# A minibinder for a Rotaria pentatricopeptide repeat protein

The starting design is an 87-residue minibinder that lays its second and third helices, and the loop after them, against a mostly helical surface of a pentatricopeptide repeat-containing protein from Rotaria.

Target sequence, possibly a single domain: MSNDCRNNNIVLNSAIDMLMKFRDVESAECIFDSIKKKNIISYGALMSGYNINSKPWKCFKILEEMKQQGVVLNEHVWNILIGTCSKIDMIRQCQYIIDQIPLHIQNLKQIQISLIHMWVSIDC

Starting binder: MSPDELLEDFKRRLREAKSRKEAGQAMIDFMLSLANMGFPADLRVELTILLYRKIYLGLDPNDDGYDLEEVLRRFRRAVEEYRRRNQ

Backbone model:
């Protein structure tokens, strides 16, 4: 994988975000698939787009791809997944994912706020 | 290759694309070429996506709340600035 793909991922991620705002999920997926070496930001853009486009279950497929590729999740992606859990009626899957949040990420203030919002949303 | 030539080449590649993969590669190449010339990121992305949707997908950008002609005017102004910087 060439370093040029990594150096230019910001532009491609912005294109994914714009296509997702147009609700053009298929074109956003095409851009994502064209990235030769995907990074954590690329995965986050696609997952955020799925949440915005009422397709939160697709985030779980992307999470599985990230695990297979050895991509370590950061605070931003964990926040996106907590948002996914707020949008989906799959309590067991959500609990399984939340249990996987590393302790140092779980202790972050933004993560705690997002978890509270998620649990309030689900109880409704 | 000049910014105007890149734009016309991009439009041609969109018209000739046989698949979303080919159109996607054209979009990537155009955005990256303009980045190397120092064009603003928001302009590069907006112009690229609106032209892709118009030329390859056959969609009217004005139905989406964007004004493609205004984006093209912004691009032409950026080209004039590029020319002045490179004299």

Binder helix 2 runs from a polar patch around target E26 and S27, across target I31, A15 and L12, to target N8. Helix 3 and the loop gather around target M18 and F22. All structures and outcomes here are computed predictions, and none comes from an experiment.

Target residues are always marked as such, and all others are the binder's. Each variant is built on the best design so far, the reference, and compared with it.

## Variant 1: G24V/D64E

Problem. G24 in helix 2 only grazes target I31, while D64 in the loop rests on target F22. Characterise the binding outcome of G24V/D64E.

Solution. Predicted binding is greatly improved, and this variant becomes the reference. V24 packs against target C30 and I31, and E64 stays on target F22. Valine plausibly fills a hydrophobic space that glycine leaves empty, though neither substitution is tested alone.

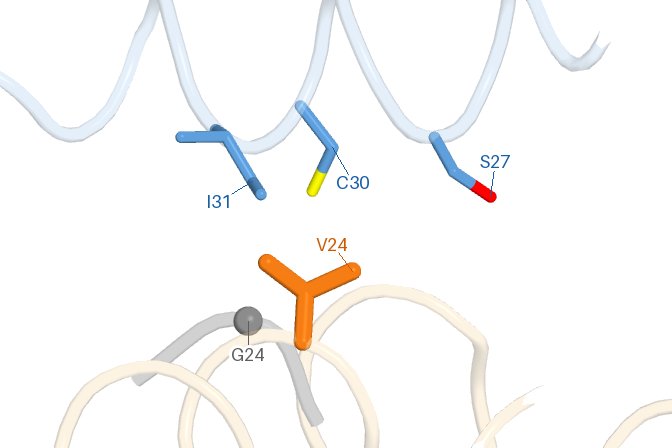
G24V beside target S27, C30 and I31, with the old side chain gray, the new one orange and target residues blue. Dashes in these pictures mark polar contacts in a single prediction; the text follows the consensus of the predictions, so the two can differ.

## Variant 2: R20A

Problem. R20 in helix 2 forms salt bridges with target D24 and E26 and a hydrogen bond to target S27. What's the binding verdict on R20A?

Solution. Unfavorable: much weaker predicted binding, so R20 stays. Alanine makes no lasting contact, and I49 slips off target A15. The position probably needs a side chain that can reach the polar patch and hydrogen-bond there.

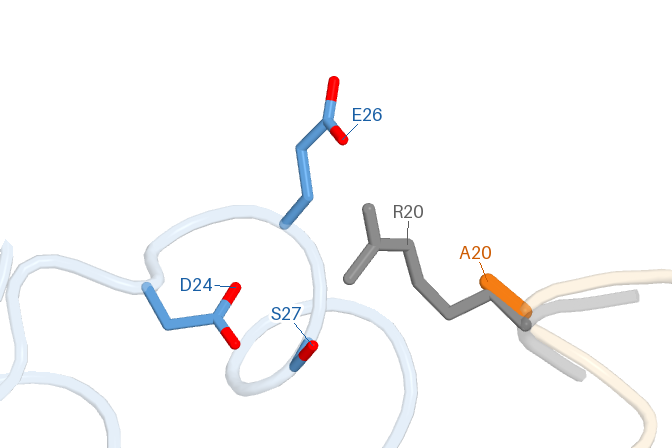
R20A with target D24, E26 and S27.

## Variant 3: I28A

Problem. I28 in helix 2 lies against target L12. Is the effect of I28A on modelled affinity enhancing, neutral, or detrimental?

Solution. Detrimental, and I28 is retained. Alanine hardly reaches target L12, and R20 loses its salt bridge to target D24. Shortening the side chain likely gives up useful hydrophobic packing.

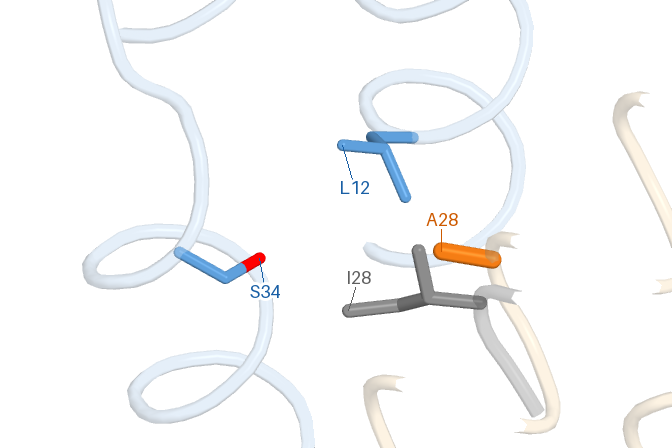
I28A with target L12 and S34.

## Variant 4: Y52F

Problem. Y52 in helix 3 touches target S27 and hydrogen-bonds to it. Does Y52F help or hurt predicted binding?

Solution. Neither, so the reference stands. F52 loses the hydrogen bond but sits against target L19 and S27, and R20 also settles onto that serine. The hydroxyl seems dispensable, perhaps because packing compensates.

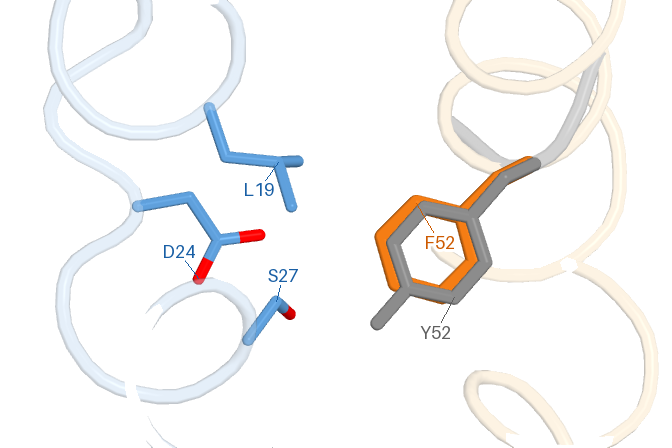
Y52F with target L19, D24 and S27.

## Variant 5: L32K/L57Y

Problem. L32 in helix 2 contacts target N8 and V11, and L57 in helix 3 skims target D24. Does L32K/L57Y leave affinity intact?

Solution. Yes, predicted affinity is about the same, and the pair is not kept. K32 only brushes target N8, while Y57 hydrogen-bonds to target S27. Elsewhere, M31 and I49 leave target A15 as V45 gains target V11. Gains and losses may cancel, or each may matter little.

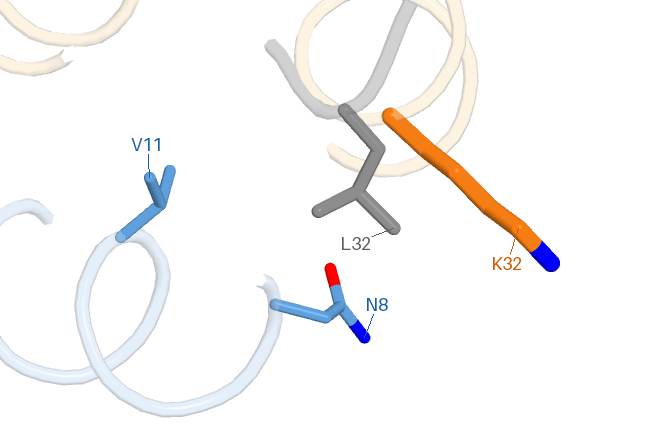
L32K with target N8 and V11.

## Variant 6: L57Q

Problem. L57 sits at the interface's edge, just within reach of target D24. Is binding expected to get worse or better with L57Q?

Solution. Most likely neither, and L57 stays. Glutamine hydrogen-bonds to target D24, but R20 loses its salt bridge to the same residue. One polar interaction appears to replace another.

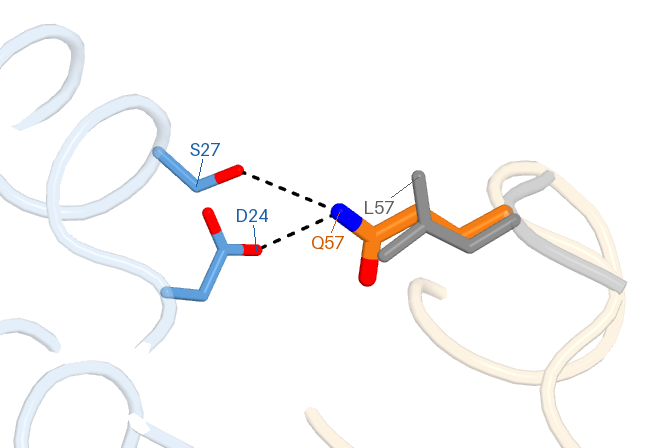
L57Q with target D24 and S27.

## Variant 7: I49L

Problem. I49 in helix 3 nestles among target A15, M18, L19 and F22. Characterise the binding outcome of I49L.

Solution. Predicted binding is severely impaired, so I49 remains. Leucine keeps target M18, L19 and F22 but misses target A15, and E64 leaves target F22. I49 also loses target A15 in variant 5 without penalty, so that contact is an incomplete explanation. Isoleucine's shape, branched next to the backbone, may fit this site better.

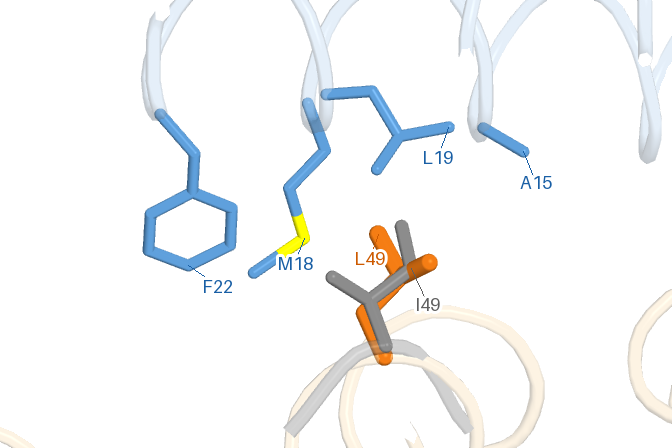
I49L with target A15, M18, L19 and F22.

## Variant 8: L50F

Problem. L50 in helix 3 leans on target F22. What's the binding verdict on L50F?

Solution. Indifferent: no real change is predicted, and the reference holds. Phenylalanine reaches both target M18 and F22. Neighbouring binder residues already cover this patch, which may leave little for a ring to add.

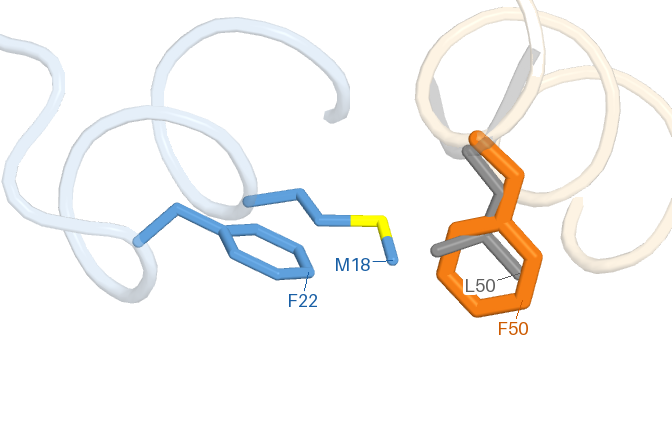
L50F with target M18 and F22.

## Variant 9: D63N

Problem. D63 in the loop has no persistent contact with the target. Classify the effect of D63N on computed affinity: enhancing, neutral, or detrimental?

Solution. Neutral, and D63 stays. Asparagine likewise finds no partner, suggesting that the charge here matters little to the interface.

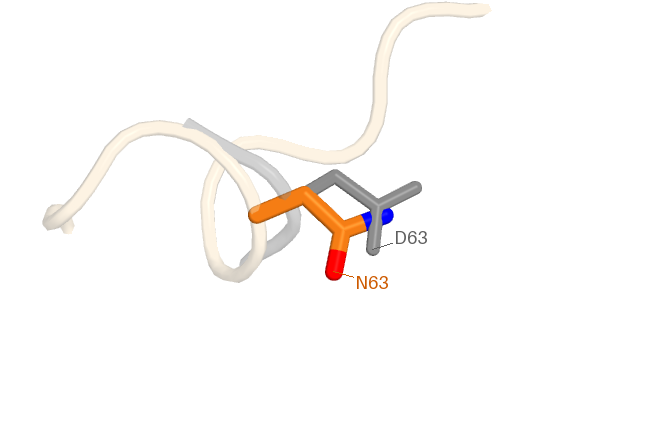
D63N, with no target residue near enough to draw.

## Variant 10: M31I/Y66F

Problem. M31 in helix 2 meets target V11 and A15, and Y66 in the loop meets target F22. Does M31I/Y66F help or hurt?

Solution. Neither, by prediction, so the pair is set aside. The new isoleucine keeps target V11 but not target A15, while F66 still rests on target F22. Both side chains are hydrophobic, which apparently preserves enough packing.

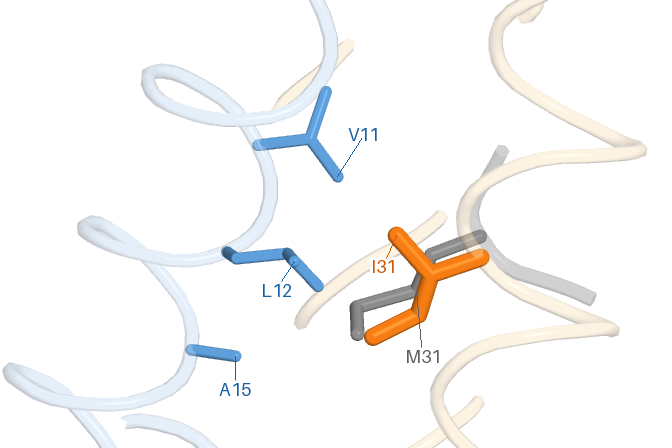
M31I with target V11, L12 and A15.

## Variant 11: R44I

Problem. R44 in helix 3 makes only glancing contact with target V11. Does R44I leave affinity unchanged?

Solution. No, predicted affinity actually increases, and this variant becomes the reference. I44 packs against target V11, as V45 now does, and L32 gains target L12, although I49 loses target A15. A compact nonpolar side chain probably suits the target's valine better than a long, charged one.

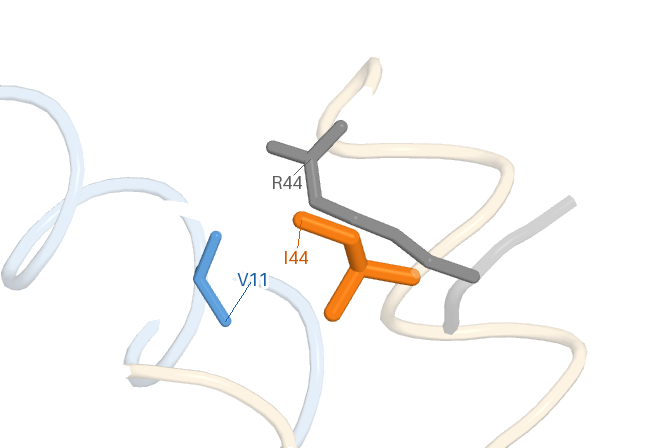
R44I with target V11.

## Variant 12: M31W/V45I

Problem. M31 touches target V11 and A15, while V45 in helix 3 sits among target V11, S14, A15 and M18. Is binding expected to get worse or better with M31W/V45I?

Solution. Worse, most likely, and neither substitution is kept. W31 spreads over target V11, L12, A15 and I31, but I45 holds only target V11 and S14. L32 also loses target L12, and I44 loses target V11. Added bulk may disturb the fit, though either substitution could be responsible.

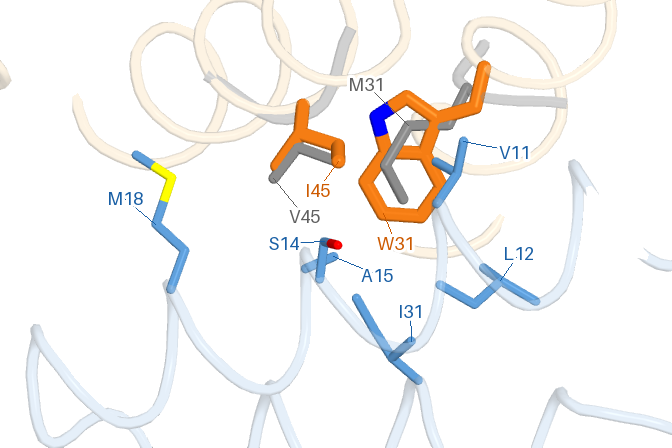
M31W/V45I with target V11, L12, S14, A15, M18 and I31.

## Variant 13: R20E/Y52S

Problem. R20 pairs with the charges of target D24 and E26 and touches target C30. Y52 lies on target L19 and S27, and both binder residues hydrogen-bond to that serine. Characterise the binding outcome of R20E/Y52S.

Solution. Predicted binding is essentially unchanged, and the reference stands. E20 hydrogen-bonds to target S27, including its backbone, despite the like charge of target D24 nearby. S52 makes no lasting contact, while M27 gains target L19. Set beside R20A, this suggests that reach and hydrogen bonding matter more than positive charge, although Y52S complicates the comparison.

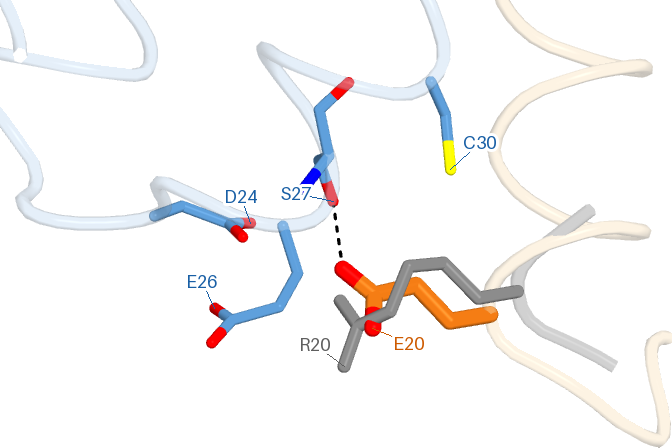
R20E with target D24, E26, S27 and C30.

## Variant 14: M31L/D63N

Problem. M31 rests against target V11 and A15, and D63 now grazes target F22. What's the binding verdict on M31L/D63N?

Solution. Indifferent: modelled binding hardly moves, and the pair is dropped. L31 only skims target V11, L12 and A15, N63 has no stable contact, and A35 gains target V11. Close packing by methionine itself seems unnecessary.

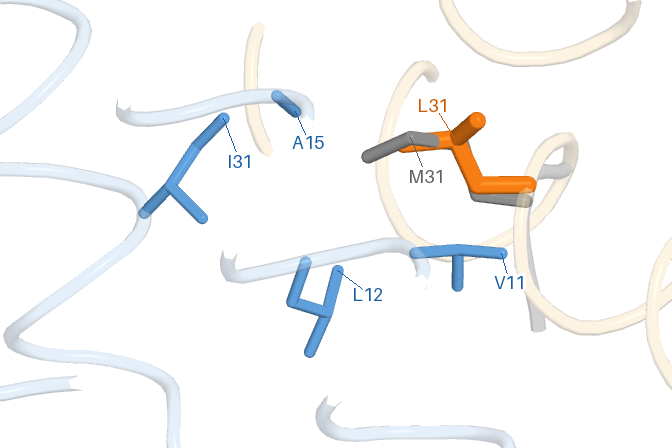
M31L with target V11, L12, A15 and I31.

## Variant 15: E46M/R53L

Problem. In helix 3, E46 scarcely reaches target M18, and R53 lies along target F22. Is E46M/R53L enhancing, neutral, or detrimental for predicted affinity?

Solution. Neutral, so the reference is kept. M46 packs against target M18 and L53 against target F22, while V24 loses target I31. Leucine may simply stand in for arginine's nonpolar stem, and more contact with target M18 again brings no evident benefit.

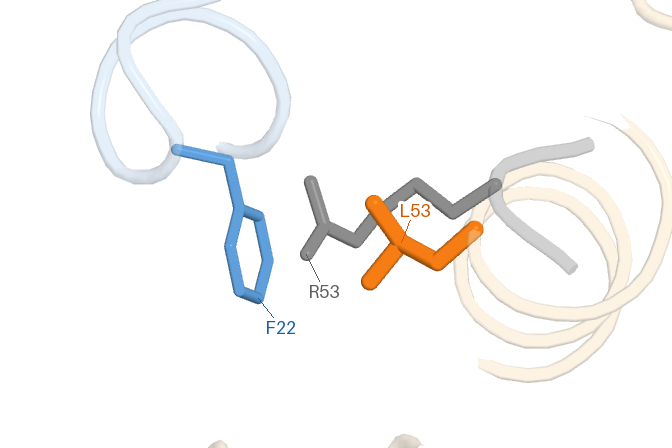
R53L with target F22.

## Variant 16: A41W/I49Y

Problem. In helix 3, A41 brushes target I10 and V11, while I49 contacts target M18, L19 and F22. Does A41W/I49Y help or hurt predicted binding?

Solution. It hurts, and neither substitution is kept. W41 packs against target I10 and S14, and Y49 keeps isoleucine's partners. However, V45 leaves target V11, and Y52 stops packing against target L19 and S27. The large rings may displace their neighbours. A shape requirement at position 49 would agree with I49L, but A41W could also contribute.

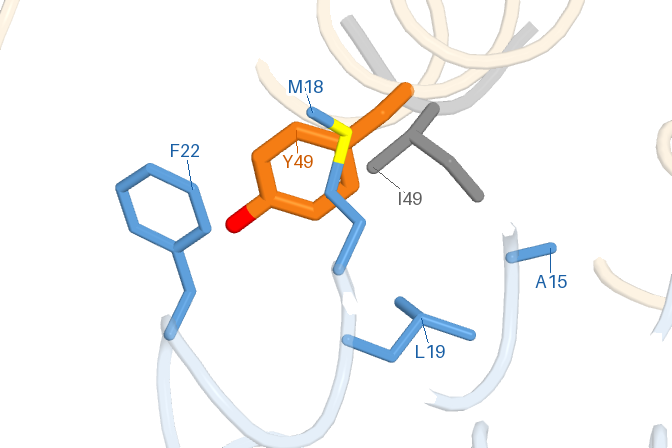
I49Y with target A15, M18, L19 and F22.

## Variant 17: V24L/Y66F

Problem. V24 sits against target C30 and I31, and Y66 against target M18 and F22. Does V24L/Y66F leave affinity intact?

Solution. Yes, predicted affinity is intact, and the reference is unchanged. L24 shifts to target S27 and C30, while F66 keeps only target F22. Position 24 seems to accept more than one aliphatic shape.

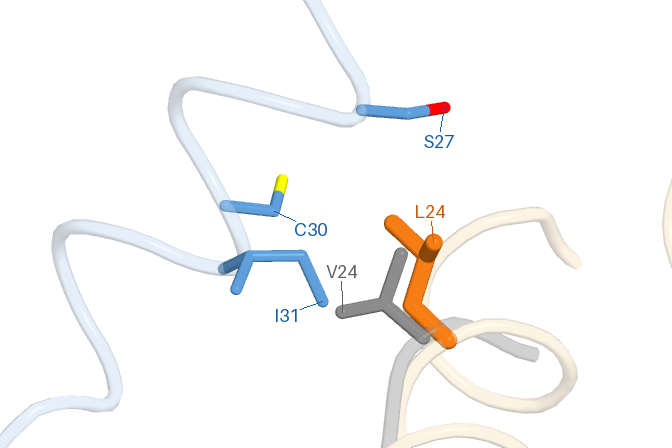
V24L with target S27, C30 and I31.

## The final design

The best design carries G24V/D64E/R44I. It is predicted to bind far better than the start, and its interface is modelled with confidence.

Final binder: MSPDELLEDFKRRLREAKSRKEAVQAMIDFMLSLANMGFPADLIVELTILLYRKIYLGLDPNDEGYDLEEVLRRFRRAVEEYRRRNQ

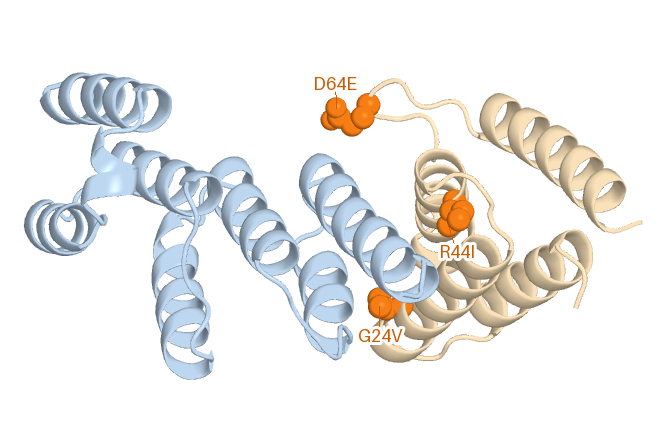
The final complex, with the target pale blue, the binder pale orange and the side chains changed by G24V/D64E/R44I as orange spheres.

## What this target wants

The predictions favor moderately sized aliphatic side chains along the target's hydrophobic face. The clearest cases are I49 against target M18, L19 and F22, I28 against target L12, and I44 against target V11. Valine or leucine at position 24, near target C30, is also favored, though that gain is seen only together with E64.

At the polar patch, they favor a side chain at position 20 that can hydrogen-bond to target S27. Arginine serves, as does glutamate when paired with Y52S.

The changes to avoid are alanine at 20 or 28, even the conservative leucine at 49, and the bulky pairs M31W/V45I and A41W/I49Y. Positions 46, 50, 52, 53, 57, 63 and 66 tolerate the substitutions tried, but new contacts there bring no predicted gain.